Client: The target is a DUF4219 domain-containing protein from the myrtle rust fungus Austropuccinia psidii MF-1, possibly just one domain of it. The binder is a nanobody, numbered sequentially along its chain.

Target: MEKPNIKEYSNTPLLDGKNYPLWNIMMDVELTARGLKDICDSEIPSNADIATISNGNRLNGEAVHLIISRIHPTLLVSFVDTLTARNAKALWQRINNKFASHTVANRRRTWLRWEGLRFNGNIKEYINECSKMMFDIAGLGINMPPDIMAYSILGKISRDSNQYDHVIDSMVISMDSTINPQRVLDQLSDLLNHECRCLNKQKRRKH

Starting binder: EVQLVESGGGVVQPGGSLRLSCVASRIIFSRSAMAWYRQTPGNQRDWLATIRSSGRKLYADSVKGRFTVSRDNAKNTVYLQMNSLRPEDTALYYCRDSKNDYWGQGTLVTVSS

Folding the sequences together gives this model.
């Protein structure tokens, strides 16, 4: 009879902020199958008998270890501290509460805000609004391929203005398969700075 | 809104029995761990029993053998059967959803001769 290594036999993907619904279902199933779900849902009270407290402490350690092993390292500090490292219920609640706002209604409302965002001719304001929307979309776990997001950012400019068509075409060609939303926003920001320098240079020449 | 409503409290003589009920609404009851606590004036709430979603039951030593916790998932109800009641069991009895940390309003049990 083999004693499986918990890491070797876990099929739960790493929690990465975009996959919480799948992660939650799979972690719930895994915790249940290992007999660890009960300690995630209720603590052992201090006035339970010694054997119950001792068993509860063991189950707590096993549950925390399993949950932490399936959290992407970039998220560990958001969920793991001195309390949650010793309390499976507290850890489980903190993760679930973080993502409680990921309702279909909230995701739909945020997506509609993105679809309604328009380029109004102010490139600086547009860059800021796109960055905010990227943060909000990612924070709600809306899965958007980076290339599609980048094309959407550029498409909104082209829909409302022809002024940047040459630059947009050049960006798309030069970035090719490496296109992503942050690279696009960085290039648009460089455009803004270049335009500022050109205008200041022309002013100095006249004087 | 989440609500936990206890009932079944009352006055009973020593050695008597009572059955407390707690009806839960607007929670996923079958996945919740339900617990019973009691409180006397000026004291902290004392844990008595827990019934987990698995059906596993836990009891405080002070009530083991006299109290039985059970649940009916079809009725979203948790029960506390209290037998061989003593004057020291006089208290306000609370239902708790331990998974989500919700509390009921309590039901009074008085054991007096």
């Amino acid at each position: 009879m083999e004693k499986p290594n918990i890491k070797e036999y876990s099929n739960t993907p790493l929690l990465d902020g975009k996959n919480y619904p799948l992660w939650n279902i799979m972690m719930d199933v895994e915790l249940t199958a290992r007999g660890l779900k009960d300690i995630c849902d209720s603590e052992i009270p201090s006035n339970a008998d010694i054997a119950t407290i001792s068993n509860g402490n063991r189950l707590n350690g096993e549950a925390v270890h399993l949950i932490i092993s399936r959290i992407h390292p970039t998220l560990l500090v958001s969920f793991v501290d001195t309390l949650t490292a010793r309390n499976a219920k507290a850890l489980w609640q903190r993760i679930n509460n973080k993502f409680a706002s990921h309702t279909v209604a909230n995701r739909r409302r945020t997506w509609l805000r993105w679809e309604g965002l328009r380029f109004n001719g102010n490139i600086k304001e547009y860059i800021n609004e796109c960055s905010k929307m990227m943060f909000d979309i990612a924070g709600l776990g809306i899965n958007m391929p980076p290339d599609i997001m980048a094309y959407s950012i550029l498409g909104k400019i082209s829909r409302d203005s022809n002024q940047y068509d040459h630059v947009i075409d050049s960006m798309v060609i030069s970035m090719d398969s490496t296109i992503n939303p942050q690279r696009v926003l960085d290039q648009l920001s460089d455009l803004l700075n270049h335009e500022c320098r050109c205008l200041n240079k022309q002013k100095r020449r006249k004087h | 809104e989440v609500q936990l409503v206890e009932s079944g409290g009352g006055v009973v003589q020593p050695g008597g029995s009572l059955r407390l009920s707690c009806v839960a609404s607007r929670i996923i009851f079958s996945r919740s761990a339900m617990a019973w606590y009691r409180q006397t004036p000026g004291n902290q709430r004392d844990w008595l029993a827990t019934i987990r979603s698995s059906g596993r039951k836990l009891y405080a030593d002070s009530v083991k053998g006299r109290f039985t916790v059970s649940r009916d998932n079809a009725k979203n109800t948790v029960y506390l059967q209290m037998n061989s009641l003593r004057p020291e069991d006089t208290a306000l009895y609370y239902c708790r959803d331990s998974k989500n940390d919700y509390w009921g309003q309590g039901t009074l049990v008085t054991v007096s001769s």

Where is the site?

Consultant: It spans the target's helix and loop residues from K37 to T52, plus K89 and Q93 on another helical stretch. All the structures and binding changes we discuss come from computation, with none measured. Each step is compared with the running best.

Client: Is a variant with R31S, R52L, R56I and N100D going to bind the target worse?

Consultant: Yes, far worse by prediction, with no reliable bound arrangement. In the starting binder, R31 in CDR1 forms a salt bridge with target D28, and R52 in CDR2 lies against target D38 and hydrogen-bonds to target S42. Binder R56 and N100 only graze the surface. Removing positive charge and adding negative charge may suit this largely acidic patch poorly, but no single edit can be blamed.

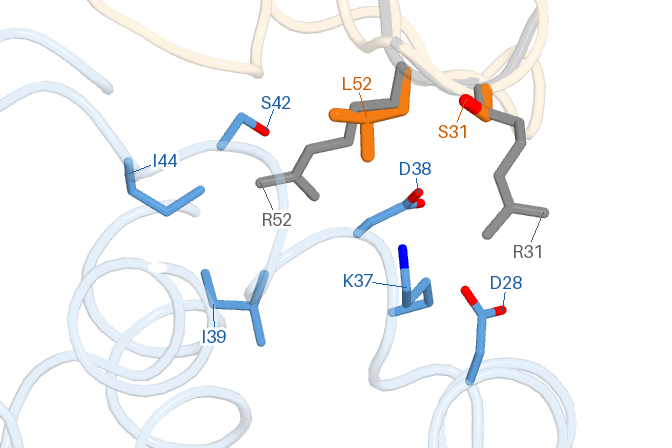
R52L and R31S laid onto the earlier pose near target D28, D38 and S42, with old side chains gray, new ones orange and target residues blue. Throughout, dashed lines are the polar contacts of just the one model drawn; the text counts only contacts that most of the models share.

Client: Say we engineered in S54G, S98D, K99G and D101Y. Gain, loss, or no real change?

Consultant: A large predicted loss, and no convincing complex. Binder S54 in CDR2 hydrogen-bonds to target D38. In CDR3, S98 rests on target S42, K99 makes a backbone hydrogen bond with target D41, and D101 forms a salt bridge with target K89. The edits disturb all these positions together, so their effects can't be separated.

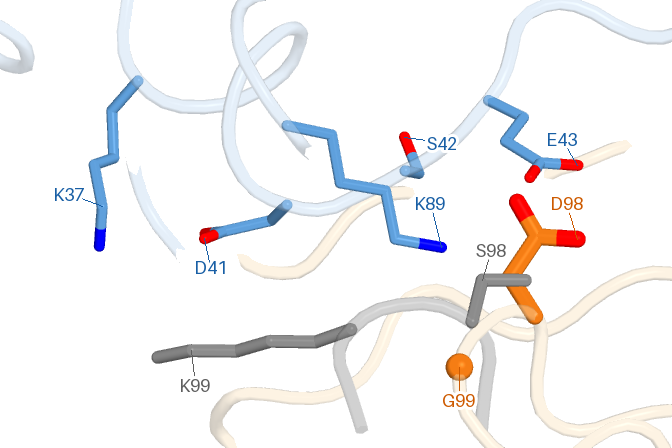
K99G and S98D with target K37, D41, S42, E43 and K89.

Client: How would you characterise the impact of R96N on the bound state?

Consultant: It is predicted to be greatly destabilised, leaving the placement uncertain. The starting contacts don't explain this: binder R96 sits near the like charge of target K89, so removing it looks harmless. The arginine may help shape CDR3 or attract nearby acidic residues.

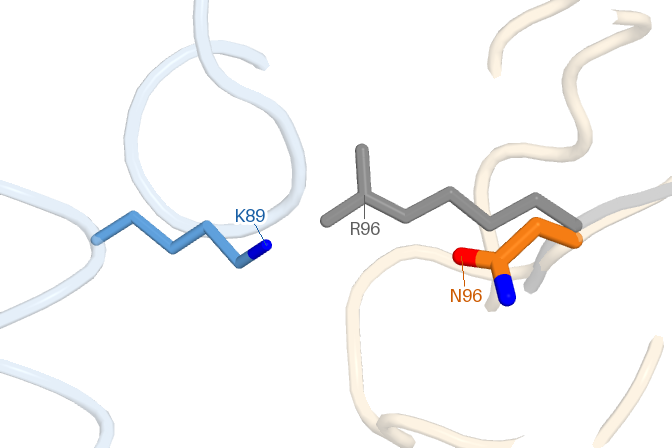
R96N laid onto the earlier pose beside target K89.

Client: If S54Y were made, would binding suffer?

Consultant: Yes, it is expected to suffer badly, with no dependable docking. The binder's small serine hydrogen-bonds to target D38. Tyrosine also has a hydroxyl, but at the end of a bulky ring, which probably can't serve the same close partner.

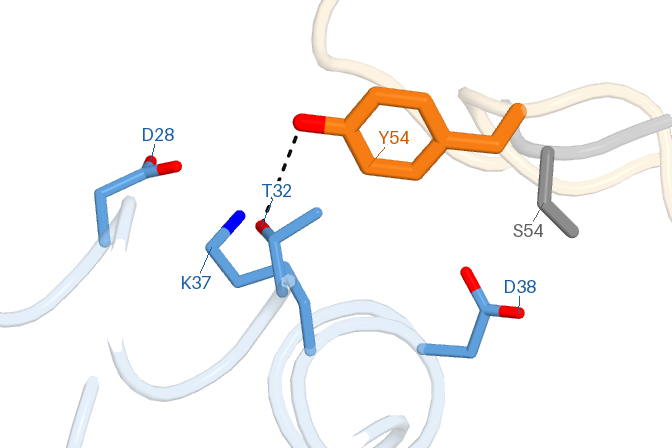
S54Y with target D28, T32, K37 and D38.

Client: Judge the K99H variant: does binding drop?

Consultant: Yes, predicted binding drops steeply, and no clear binding mode emerges. Binder K99 lies against target D41 and makes hydrogen bonds involving backbone with target D41 and Q93. Histidine is shorter, stiffer and mostly neutral. I infer that lysine's reach and charge beside the aspartate outweigh any repulsion from nearby target K37.

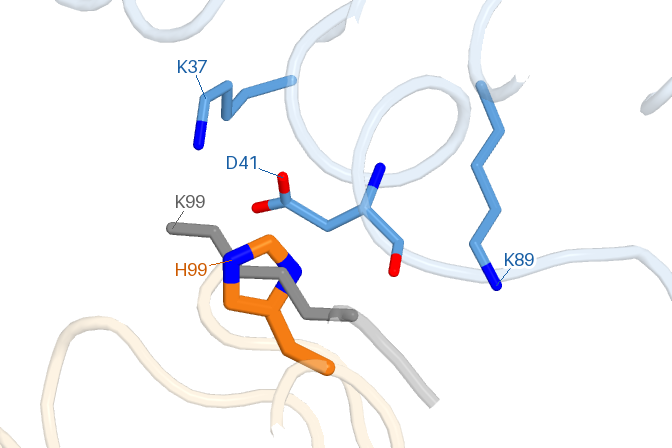
K99H with target K37, D41 and K89.

Client: Do A33Y, S53Y, S98Y and D101T together weaken or strengthen binding?

Consultant: They weaken it greatly in the prediction, which finds no trustworthy fit. Binder A33 in CDR1 and S53 in CDR2 skim target D41, while S98 rests on target S42. Tyrosines may crowd those spots, and threonine can't keep the salt bridge from binder D101 to target K89. Either could contribute.

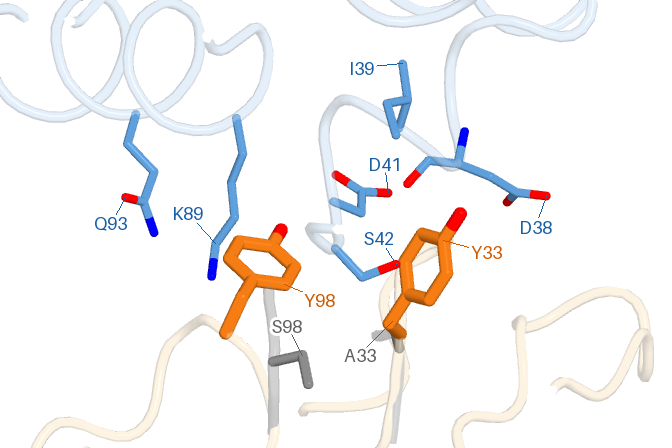
S98Y and A33Y laid onto the earlier pose near target D41, S42 and K89.

Client: Is the R56S variant going to bind worse?

Consultant: No, it is predicted to bind better, and becomes the running best. The CDR2 arginine only brushes target D38 and N55, and serine still brushes D38. That hardly explains the gain, though shedding a long, flexible side chain that contributes little may let the loop settle.

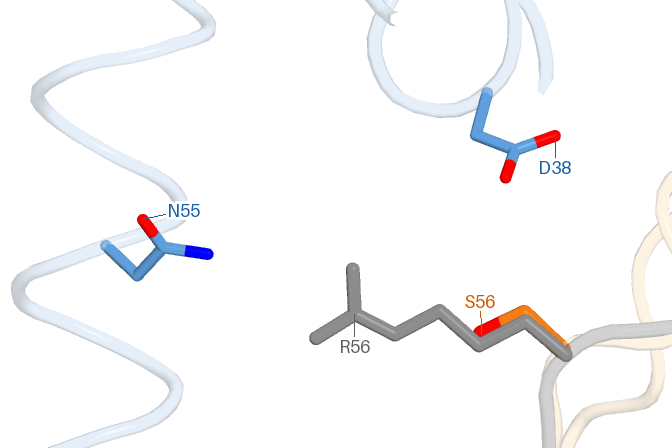
R56S with target D38 and N55.

Client: Say we add R31Q, R96K, K99I and D101T. Gain, loss, or no real change?

Consultant: A heavy computed loss, without a credible complex. In the running best, binder R96 has a salt bridge with target E43, which lysine might not reproduce. The other edits remove the charges by which binder R31 pairs with target D28 and binder D101 with target K89, and put a branched hydrocarbon beside target D41. Their shares are unknown.

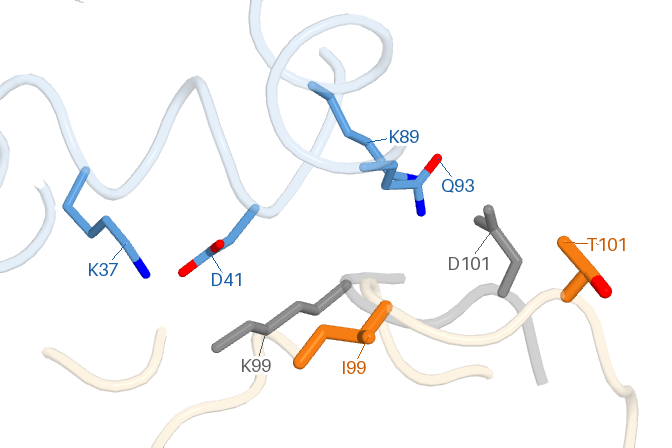
K99I and D101T laid onto the earlier pose near target K37, D41, K89 and Q93.

Client: What is the impact of L58I on the bound state?

Consultant: The modelled bound state is stabilised, so this edit is carried forward with R56S. Leucine at this CDR2 position makes only glancing contact with target I44 and T52, whereas isoleucine sits against that threonine. The binder's framework D61 also gains a backbone hydrogen bond with target N47. Branching nearer the backbone seems to fit better here.

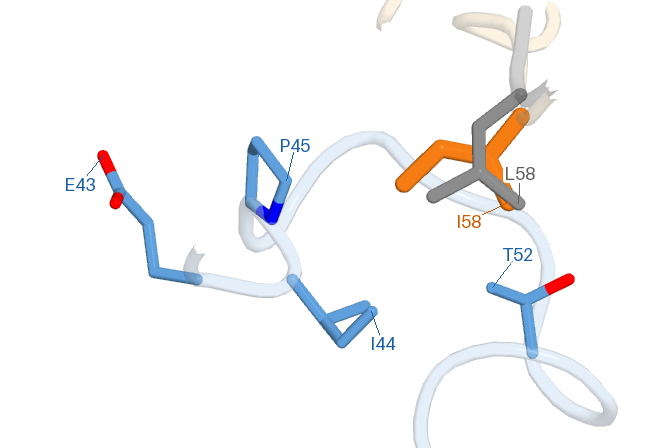
L58I with target I44, P45 and T52.

Client: If R52Y were made, would binding suffer?

Consultant: No, it is predicted to hold about steady, and the running best keeps arginine. Binder R52 lies against target D38 and hydrogen-bonds to target S42. Tyrosine loses that bond but rests on both residues, which plausibly compensates.

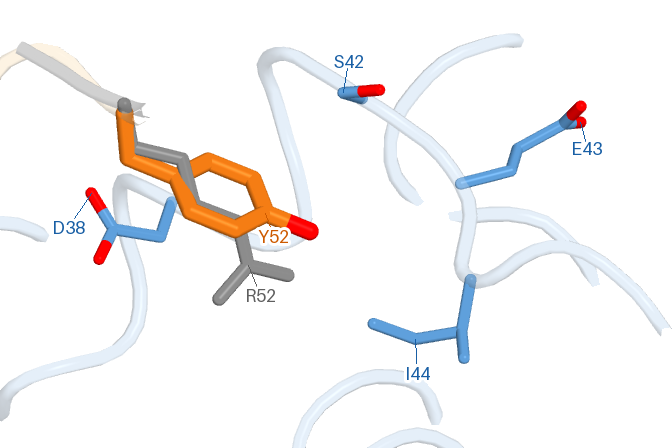
R52Y with target D38, S42, E43 and I44.

Client: Judge a variant with F29S, R31N, S53T and K57L: does binding drop?

Consultant: No, predicted binding climbs, and all these edits join the running best. Where binder S53 merely skims the surface, T53 sits against target D41 and hydrogen-bonds to it, and makes a backbone hydrogen bond with target D38. Binder R52 trades its bond to target S42 for a salt bridge with D38, and binder S54 adds a backbone bond to that same aspartate.

Meanwhile, R31N gives up the salt bridge with target D28 but escapes the like charge of target K37, and the bond from binder D61 to target N47 goes. Binder positions 29 and 57 have no lasting target contact before or after. A closer CDR2 fit is a plausible cause, but threonine isn't tested alone.

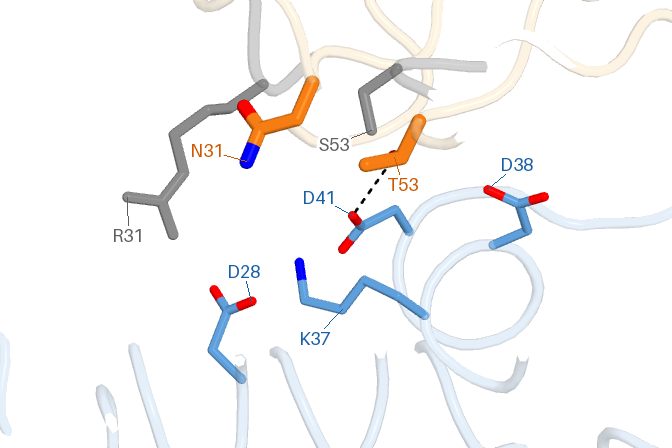
S53T and R31N with target D28, K37, D38 and D41.

Client: Do R52K, S54A, Y59W and R96N weaken or strengthen binding?

Consultant: They are expected to weaken it severely, with no well-defined complex. Binder R52 and S54 both hold target D38, and lysine changes the salt bridge's geometry while alanine lacks the hydroxyl. R96N removes the pairing with target E43, and binder Y59 has no consistent contact. R96N alone is very damaging in the earlier step, so the others may or may not add to the harm.

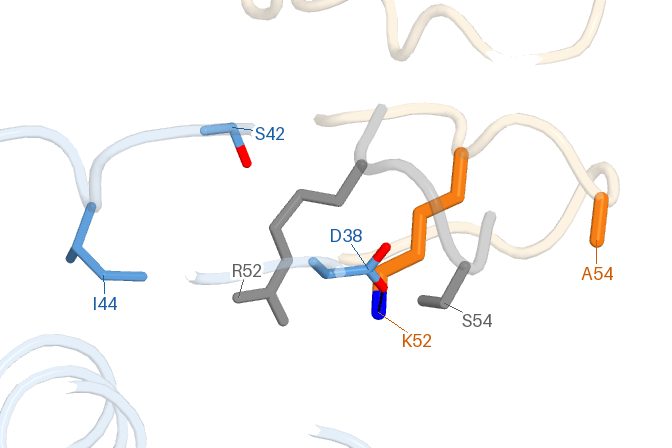
R52K and S54A with target D38, S42 and I44.

Client: Is the S98V variant going to bind worse?

Consultant: No, about equally by prediction, so serine stays. Valine still rests on target S42 but loses the backbone hydrogen bond to target K89. Binder A33 loses its packing on target D41, and binder K99 its backbone bond there. In return, binder I58 meets target I44 and binder D61 regains target N47. These changes appear to balance.

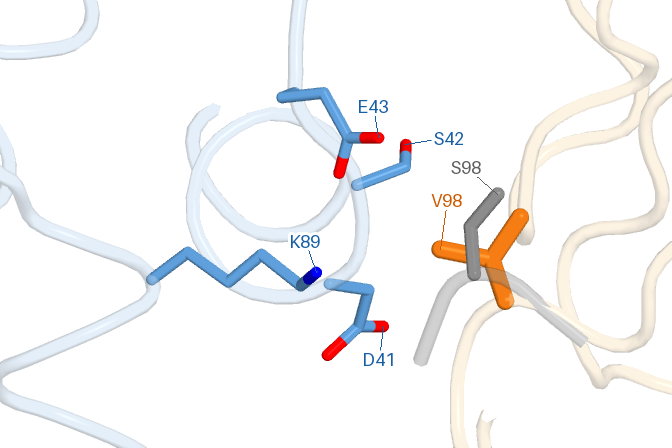
S98V with target D41, S42, E43 and K89.

Client: Say we engineered in S98G. Gain, loss, or no real change?

Consultant: A predicted loss, so it isn't kept. Glycine retains the bond to target K89 but no longer packs on target S42, and binder K99 again loses its backbone bond with target D41. Since valine is tolerated, I infer that a small side chain against S42 helps. Glycine may also loosen CDR3.

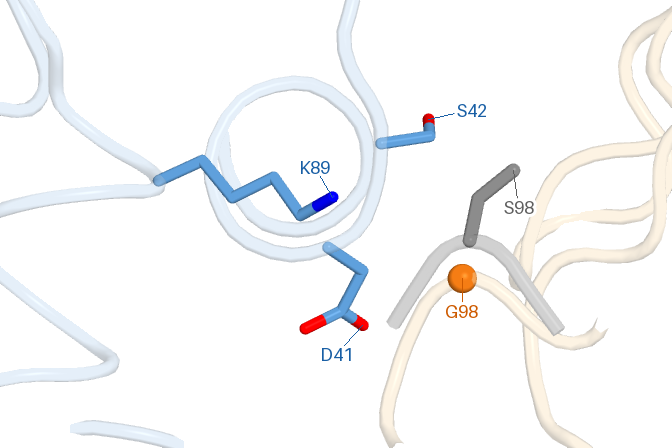
S98G with target D41, S42 and K89.

Client: How would you characterise the impact of R52Y on the current running best?

Consultant: The bound state is predicted to be destabilised, so arginine stays. Tyrosine again lies against target D38 and S42, but now it displaces a salt bridge with D38, and binder T53 loses its hold on target D38 and D41. The earlier, neutral swap has no such network to disrupt, which probably explains the difference.

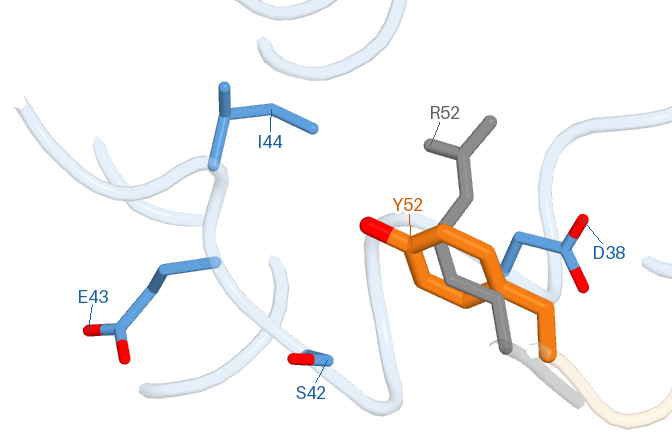
R52Y with target D38, S42, E43 and I44.

Client: Which design is best overall?

Consultant: The one carrying F29S, R31N, S53T, R56S, K57L and L58I. It is predicted to bind far better than the start, with a confidently modelled interface.

Final binder: EVQLVESGGGVVQPGGSLRLSCVASRIISSNSAMAWYRQTPGNQRDWLATIRTSGSLIYADSVKGRFTVSRDNAKNTVYLQMNSLRPEDTALYYCRDSKNDYWGQGTLVTVSS

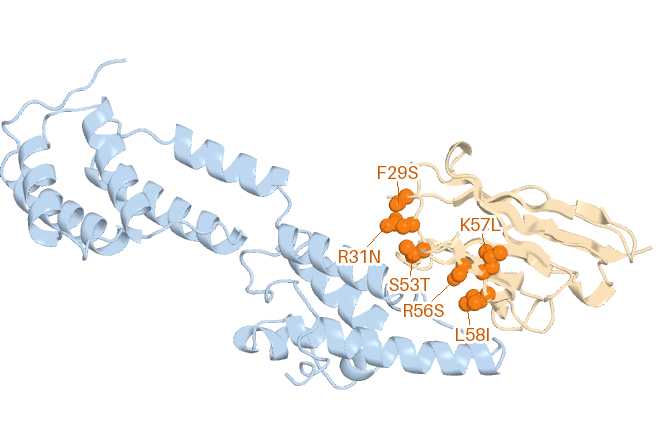
The final complex, with the target pale blue, the binder pale orange and side chains that differ from the start as orange spheres.

Client: So what does this target want from a binder?

Consultant: The predictions favor a CDR2 that meets target D38 and D41 with arginine at 52 and small hydroxyl side chains at 53, 54 and 56. In CDR3, they favor R96 opposite target E43, serine or valine at 98 against target S42, and K99 on target D41.

Isoleucine is preferred to leucine at binder 58, although its contact with target T52 isn't prominent in the final model. Binder D101 pairs with target K89, framework W47 lies on target P45, N47 and A48, and framework K64 pairs with target D49, but none of these is tested alone.

The predictions argue against tyrosine at binder 54, asparagine at 96, glycine at 98 and histidine at 99, and against tyrosine at 52 once the CDR2 network has formed. They don't require arginine at 31 or 56, so positive charge appears most useful where it sits snugly against an acidic partner.